The starting design is a 64-residue minibinder that sits along an exposed strand and a neighbouring helix of its target, a GNAT family N-acetyltransferase from Vibrio. All structures and outcomes described here are computed, and none has been measured.

Target sequence: MITVLTDIPSEPQLAEINEIRRKISMVPNSVLDRFEPLTTAYWDYVAVVLYYKDLSLAGYAALYRSPYKIARNELELSVFVAPEYQNLGIGKLLIKQAINVAKSFDSVDEVTIMVKRKLGLEGYYKEQGFSCSSSSDNSFSMSMKYPLVRI

Starting binder sequence: MKRYVKRIIIYAITEDIEIITVHALPEDASELAIREIIKKLVDNLKENNKVKSIKVEKEWGELD

The binder's second strand pairs with the target's first: Glu18, Ile20 and Val22 form backbone hydrogen bonds with target Ile2, Val4 and Thr6. Binder Asn44, Asn48 and Asn49 face the target helix, from Gln97 to Ser104. Salt bridges join binder Arg7 to target Asp7, and binder Lys40 to target Asp106. Each variant alters the working design, meaning the best binder so far.

## Variant 1: H23W

His23, on the pairing strand, touches and hydrogen-bonds to target Thr6. Its replacement is predicted to be affinity-enhancing, and is kept. Trp23 gives up that bond but spreads across target Thr6, Val101, Ser104 and Phe105. The larger ring probably buries more nonpolar surface between the target's strand and helix.

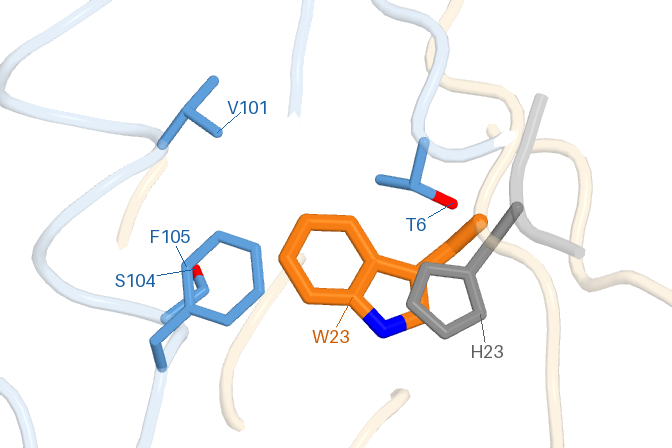
H23W beside target Thr6, Val101, Ser104 and Phe105, with the old side chain gray, the new one orange and target residues blue. Only one of the repeated predictions is pictured each time, with dashes for its possible hydrogen bonds; the text goes by what most predictions agree on, which may be fewer bonds.

## Variant 2: R7K, N44T, N49H

Arg7 pairs with target Asp7, while Asn44 and Asn49 hydrogen-bond to target Ser104 and Gln97. The prediction is unfavorable, so the working design stands. His49 keeps its bond, but Lys7 hardly reaches its partner, and Thr44 trades its bond for contact with target Asn100. Either lost polar link could be responsible.

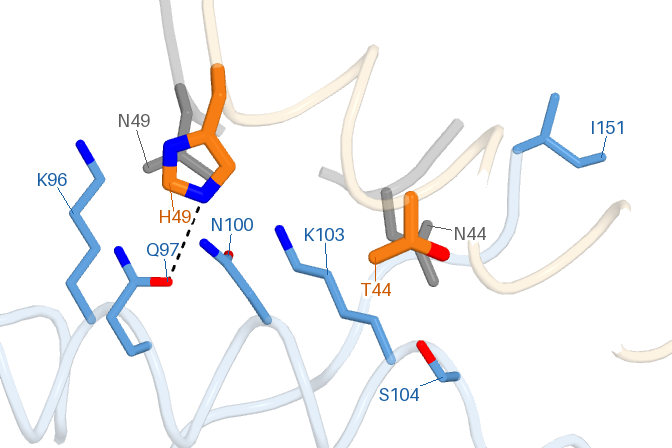
N44T and N49H near target Gln97, Asn100 and Ser104.

## Variant 3: K40Q, L41V, L45F

On the binder helix, Lys40 touches target Ser104 and pairs with Asp106; Leu41 and Leu45 graze target Ser104 and Asn100. The variant's predicted affinity trails the working design's. Gln40 hydrogen-bonds to both of lysine's partners, but a neutral amide may be a poor substitute for the salt bridge.

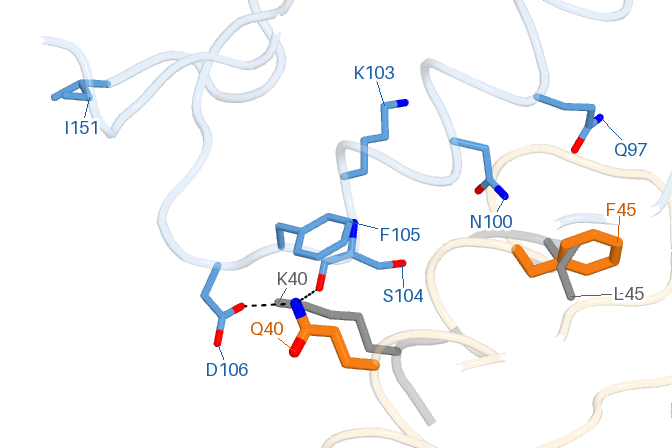
K40Q and L45F near target Gln97, Asn100, Ser104 and Asp106.

## Variant 4: I19M, W23N, K40F

Ile19 rests against target Ile2, Trp23 covers the patch around target Phe105, and Lys40 pairs with target Asp106. This variant is expected to bind far less tightly than the working design. No reliable placement emerges, so its contacts are unknown. Losing both the large ring and the charge is a plausible cause.

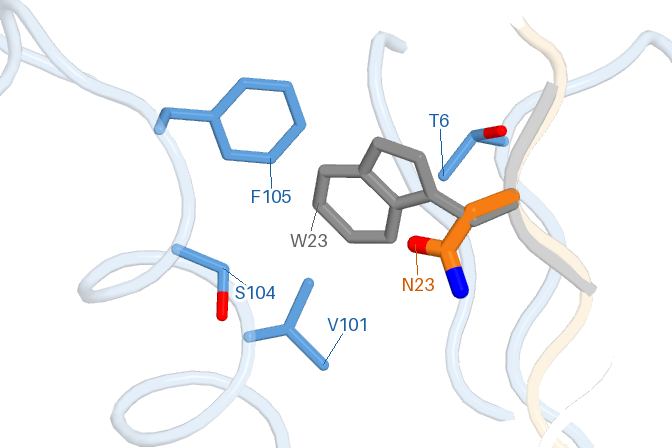
W23N laid onto the working design's pose, beside target Thr6, Val101, Ser104 and Phe105.

## Variant 5: R7G, I17L, I37A

Arg7 pairs with target Asp7, loop residue Ile17 nestles against target Met1, Ile2 and Tyr51, and Ile37 skims target Ser104. The variant is a much weaker predicted binder, and its position on the target is uncertain. Glycine removes a charge and may destabilize the first strand, though the other replacements could also contribute.

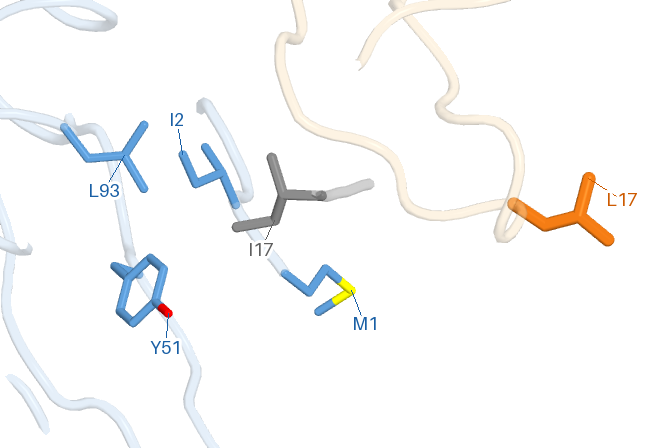
I17L superimposed on the working design's pose, near target Met1, Ile2 and Tyr51.

## Variant 6: V22I, L41I, D64N

Val22 joins the strand pairing and contacts target Leu5. Leu41 grazes target Ser104, and the binder's terminal Asp64 has no lasting partner. If we introduce these replacements, we see tighter predicted binding, and all are carried forward. Ile22 preserves the pairing, Asn44 gains a bond to the backbone of target Lys103, and Trp23 leaves target Val101. Isoleucine may fit target Leu5 better while retaining valine's strand-favoring beta branch, but its effect is not isolated.

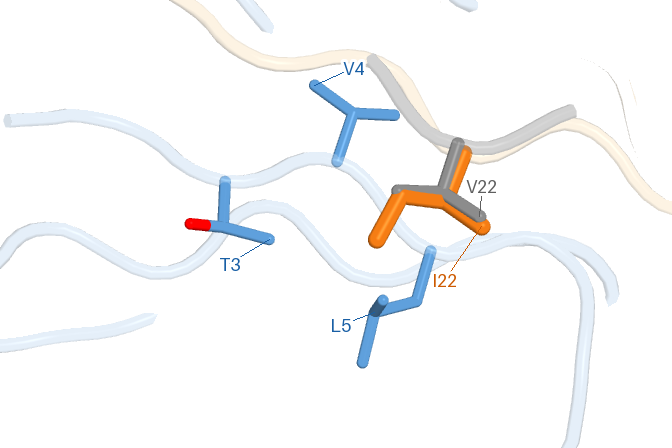
V22I beside target Thr3, Val4 and Leu5.

## Variant 7: A24R, K40N, I41Q

Ala24 meets target Thr6 and Asp7, Lys40 pairs with target Asp106, and Ile41 brushes target Ser104. The combination is predicted to be strongly affinity-reducing. Arg24 gains a salt bridge to target Asp7, but Asn40 loses lysine's, and Trp23 and Asn44 lose contacts with the target helix. Those losses probably outweigh the gain.

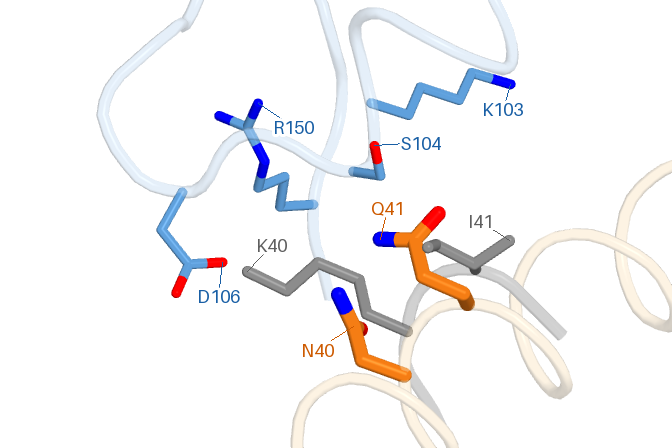
K40N and I41Q near target Lys103, Ser104 and Asp106.

## Variant 8: I19L, K40Y, I41Q

Ile19 contacts target Ile2, while Lys40 and Ile41 face the end of the target helix. The modelled effect on binding is highly unfavorable. There is no dependable complex to inspect, but removal of the Lys40 charge is again a suspect.

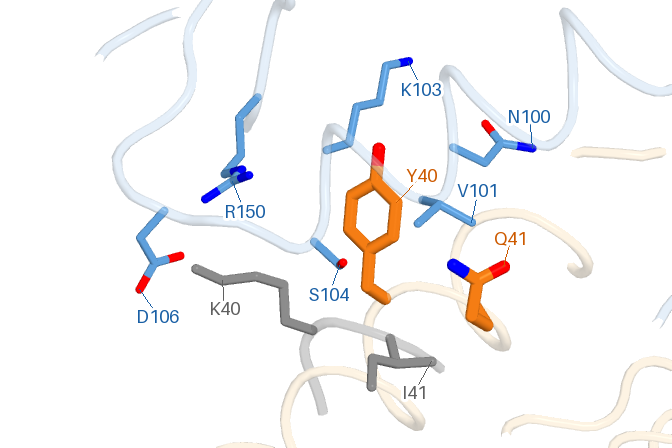
K40Y and I41Q with target Lys103, Ser104 and Asp106.

## Variant 9: I22L, N44Q, N48K

Ile22 lies against target Leu5, Asn44 bonds to target Lys103 and Ser104, and Asn48 to target Lys96 and Asn100. The computed affinity falls short of the working design's. Leu22 keeps the pairing, but Gln44 exchanges its bonds for a backbone bond to target Asn100. Lys48 sits close to target Lys103, where like charges probably repel.

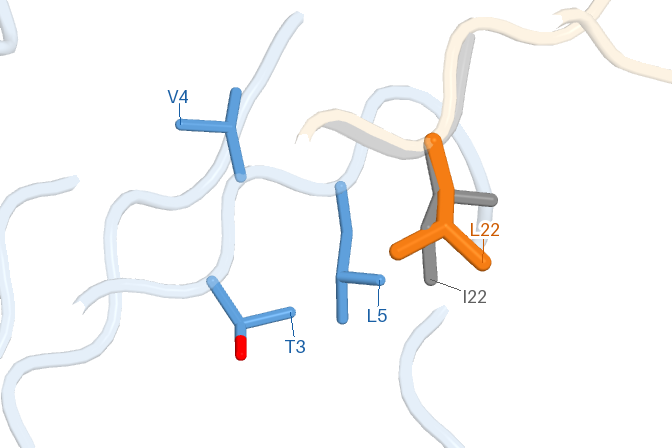
I22L beside target Thr3, Val4 and Leu5.

## Variant 10: K50D

Lys50 occupies a binder loop without any persistent target contact. The variant is expected to bind about as well as the working design, which is retained. Asp50 also finds no partner, which likely explains why reversing the charge matters so little.

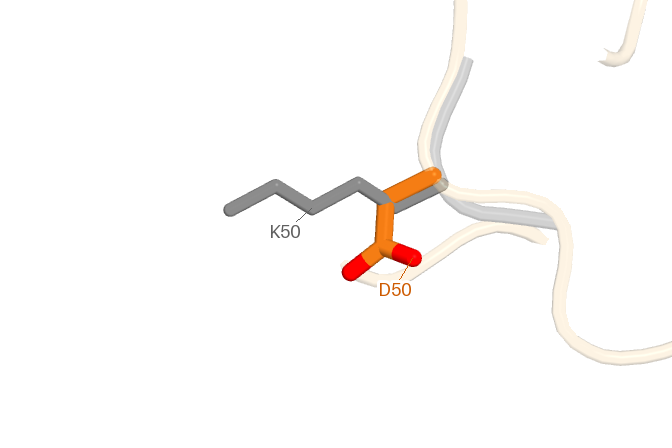
K50D, with no target residue close enough to draw.

## Variant 11: R7H, A24K, N48A

Arg7 and Ala24 both meet target Asp7, and Asn48 bonds to target Lys96 and Asn100. This variant is a stronger predicted binder and becomes the working design. Lys24 takes over the salt bridge to target Asp7, which His7 touches and hydrogen-bonds. Ala48 keeps its backbone bond to target Lys96 and still touches Asn100, while binder Asn44 releases target Lys103. Fuller engagement of the aspartate may help, as may alanine's preference for helices; their shares cannot be separated.

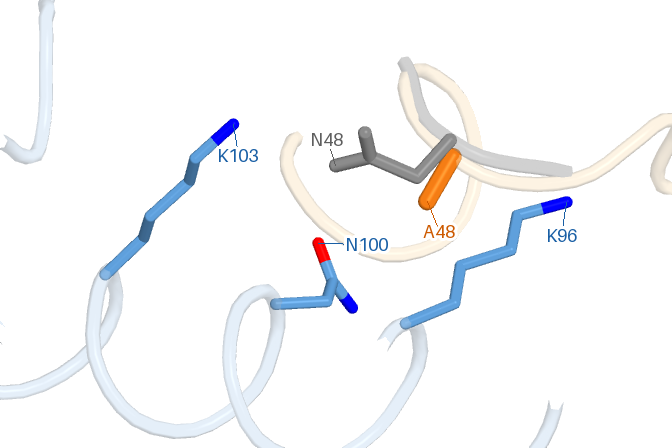
N48A near target Lys96, Asn100 and Lys103.

## Variant 12: H7R, I20E, W23H

His7 contacts target Asp7, Ile20 pairs with target Ile2 and Val4, and Trp23 covers target Thr6, Ser104 and Phe105. With these replacements, we see looser modelled binding. Arg7 regains its salt bridge and Glu20 adds a bond to target Thr3, but His23 reaches only target Thr6. The smaller ring is a likely cause, consistent with variant 1.

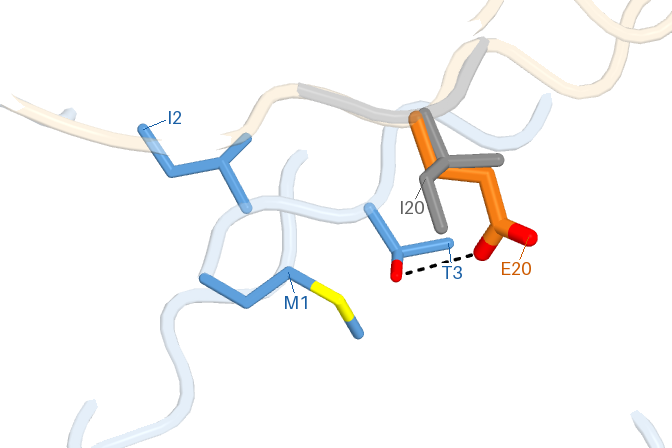
I20E beside target Met1, Ile2 and Thr3.

## Variant 13: I22M, K24Q, A48L

Ile22 touches target Leu5, Lys24 pairs with target Asp7, and Ala48 sits against the target helix. The prediction classes this set as sharply affinity-reducing. Met22 maintains the pairing, Gln24 replaces the salt bridge with a hydrogen bond, and Leu48 adds packing but loses the backbone bond to target Lys96. Lost charge, added bulk and lost beta branching could each contribute.

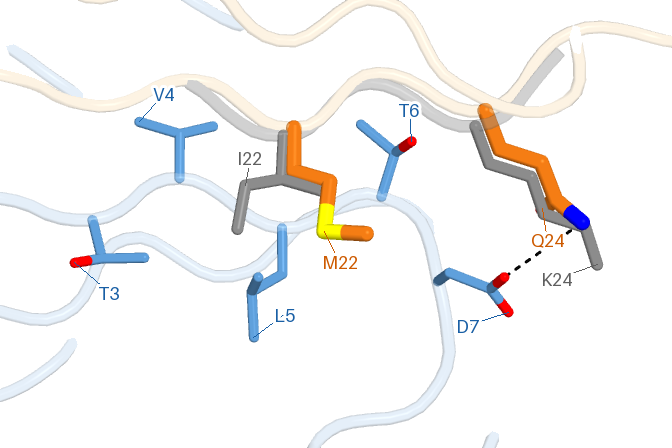
I22M and K24Q along target Thr3 to Asp7.

## Variant 14: I22L, I41R, E47M

Ile22 contacts target Leu5, while Ile41 and Glu47 only brush target Ser104 and Lys103. The computed result is very unfavorable. Arg41 bonds to the backbone of target Ser104, but Lys40 loses contact with that serine, Leu22 leaves target Leu5, and Met47 has no regular partner. Leucine may suit the strand poorly, and arginine may disturb its neighbour Lys40.

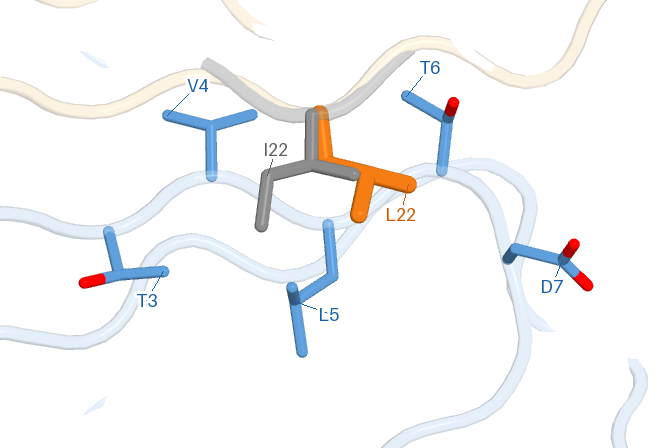
I22L along target Thr3 to Asp7.

## Variant 15: I41L

Ile41 lightly touches target Ser104. The predicted affinity with leucine roughly equals the working design's, so isoleucine stays. Leu41 is just as peripheral, although Trp23 regains target Val101. This reversal suggests that L41I contributed little in variant 6.

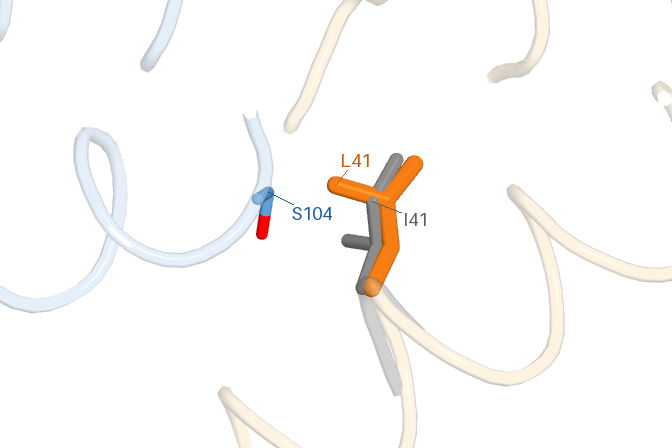
I41L beside target Ser104.

## Variant 16: S30T, E31D, A33E

Ser30, Glu31 and Ala33 lie around the start of the binder helix, off the interface. The variant is expected to bind about as tightly as the working design, and is not adopted. The new side chains also stay clear of the target, the probable reason for the tie.

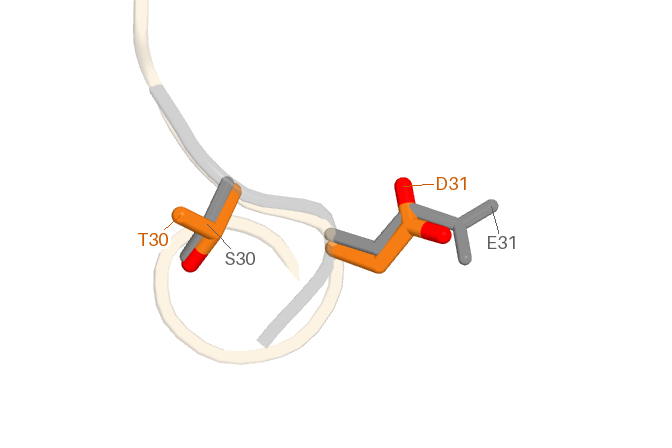
S30T and E31D, with no target residue near enough to show.

## Variant 17: E18R

Glu18 pairs through its backbone with target Ile2. The variant is predicted to be about as effective a binder, leaving the working design unchanged. Arg18 keeps that bond and adds contact with target Met1, suggesting that the backbone does the main work here.

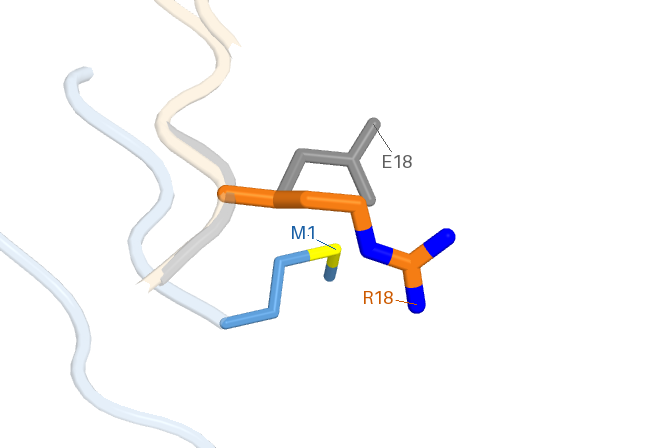
E18R beside target Met1.

## Variant 18: I37R, I41F, E47D

Ile37 and Ile41 skim target Ser104, and Glu47 skims target Lys103. Introducing these replacements gives looser predicted binding. Arg37 bonds to target Ser104 and pairs with Asp106, Phe41 presses against that serine, and Asp47 has no lasting contact. These mostly richer contacts do not explain the decline.

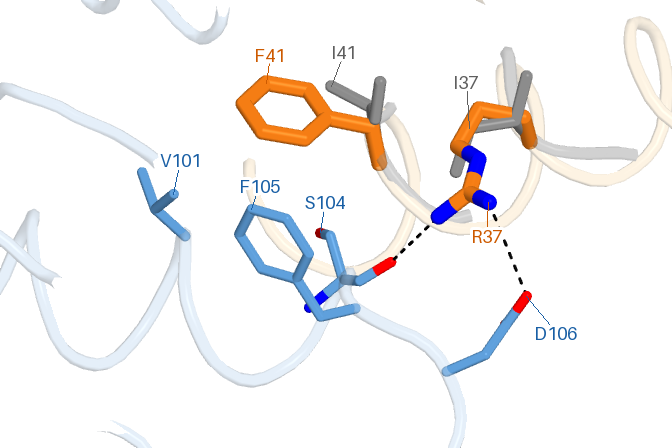
I37R and I41F near target Val101, Ser104, Phe105 and Asp106.

## The final design

The best design is variant 11, which carries R7H, V22I, H23W, A24K, L41I, N48A and D64N. It is predicted to bind far better than the starting design, and its interface is modelled with confidence.

Final binder sequence: MKRYVKHIIIYAITEDIEIITIWKLPEDASELAIREIIKKIVDNLKEANKVKSIKVEKEWGELN

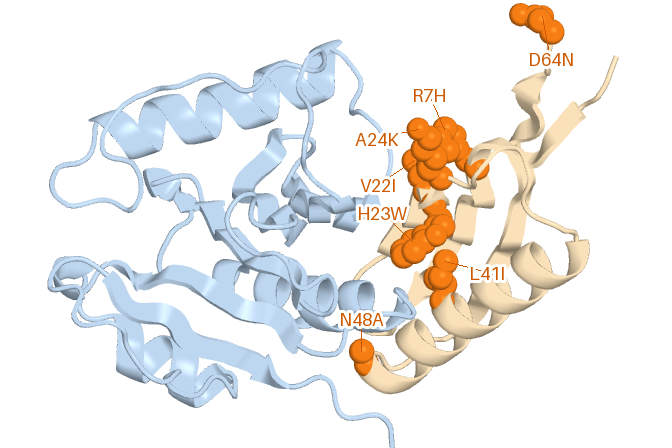
The final complex, with the target pale blue, the binder pale orange and side chains that differ from the start as orange spheres.

## What this target wants

The predictions favor a binder strand paired with the target's through positions 18, 20 and 22, with Ile17 and Ile19 against target Ile2. The clearest side-chain preference is tryptophan at 23, reaching toward target Phe105. Evidence from combined replacements supports beta-branched isoleucine at 22, lysine at 40 for target Asp106, and Lys24 with His7 around target Asp7. Along the target helix, the favored design uses Asn44 and Asn49 for hydrogen bonds and a small Ala48.

The predictions argue against shrinking Trp23 and, less directly, against removing the charge at 24 or 40, placing leucine or methionine at 22, or putting lysine or leucine at 48. Variants adding contacts through bulky residues at 37 or 41 also fare worse, while replacements at 30, 31, 33 and 50, away from the target, leave predicted binding about the same.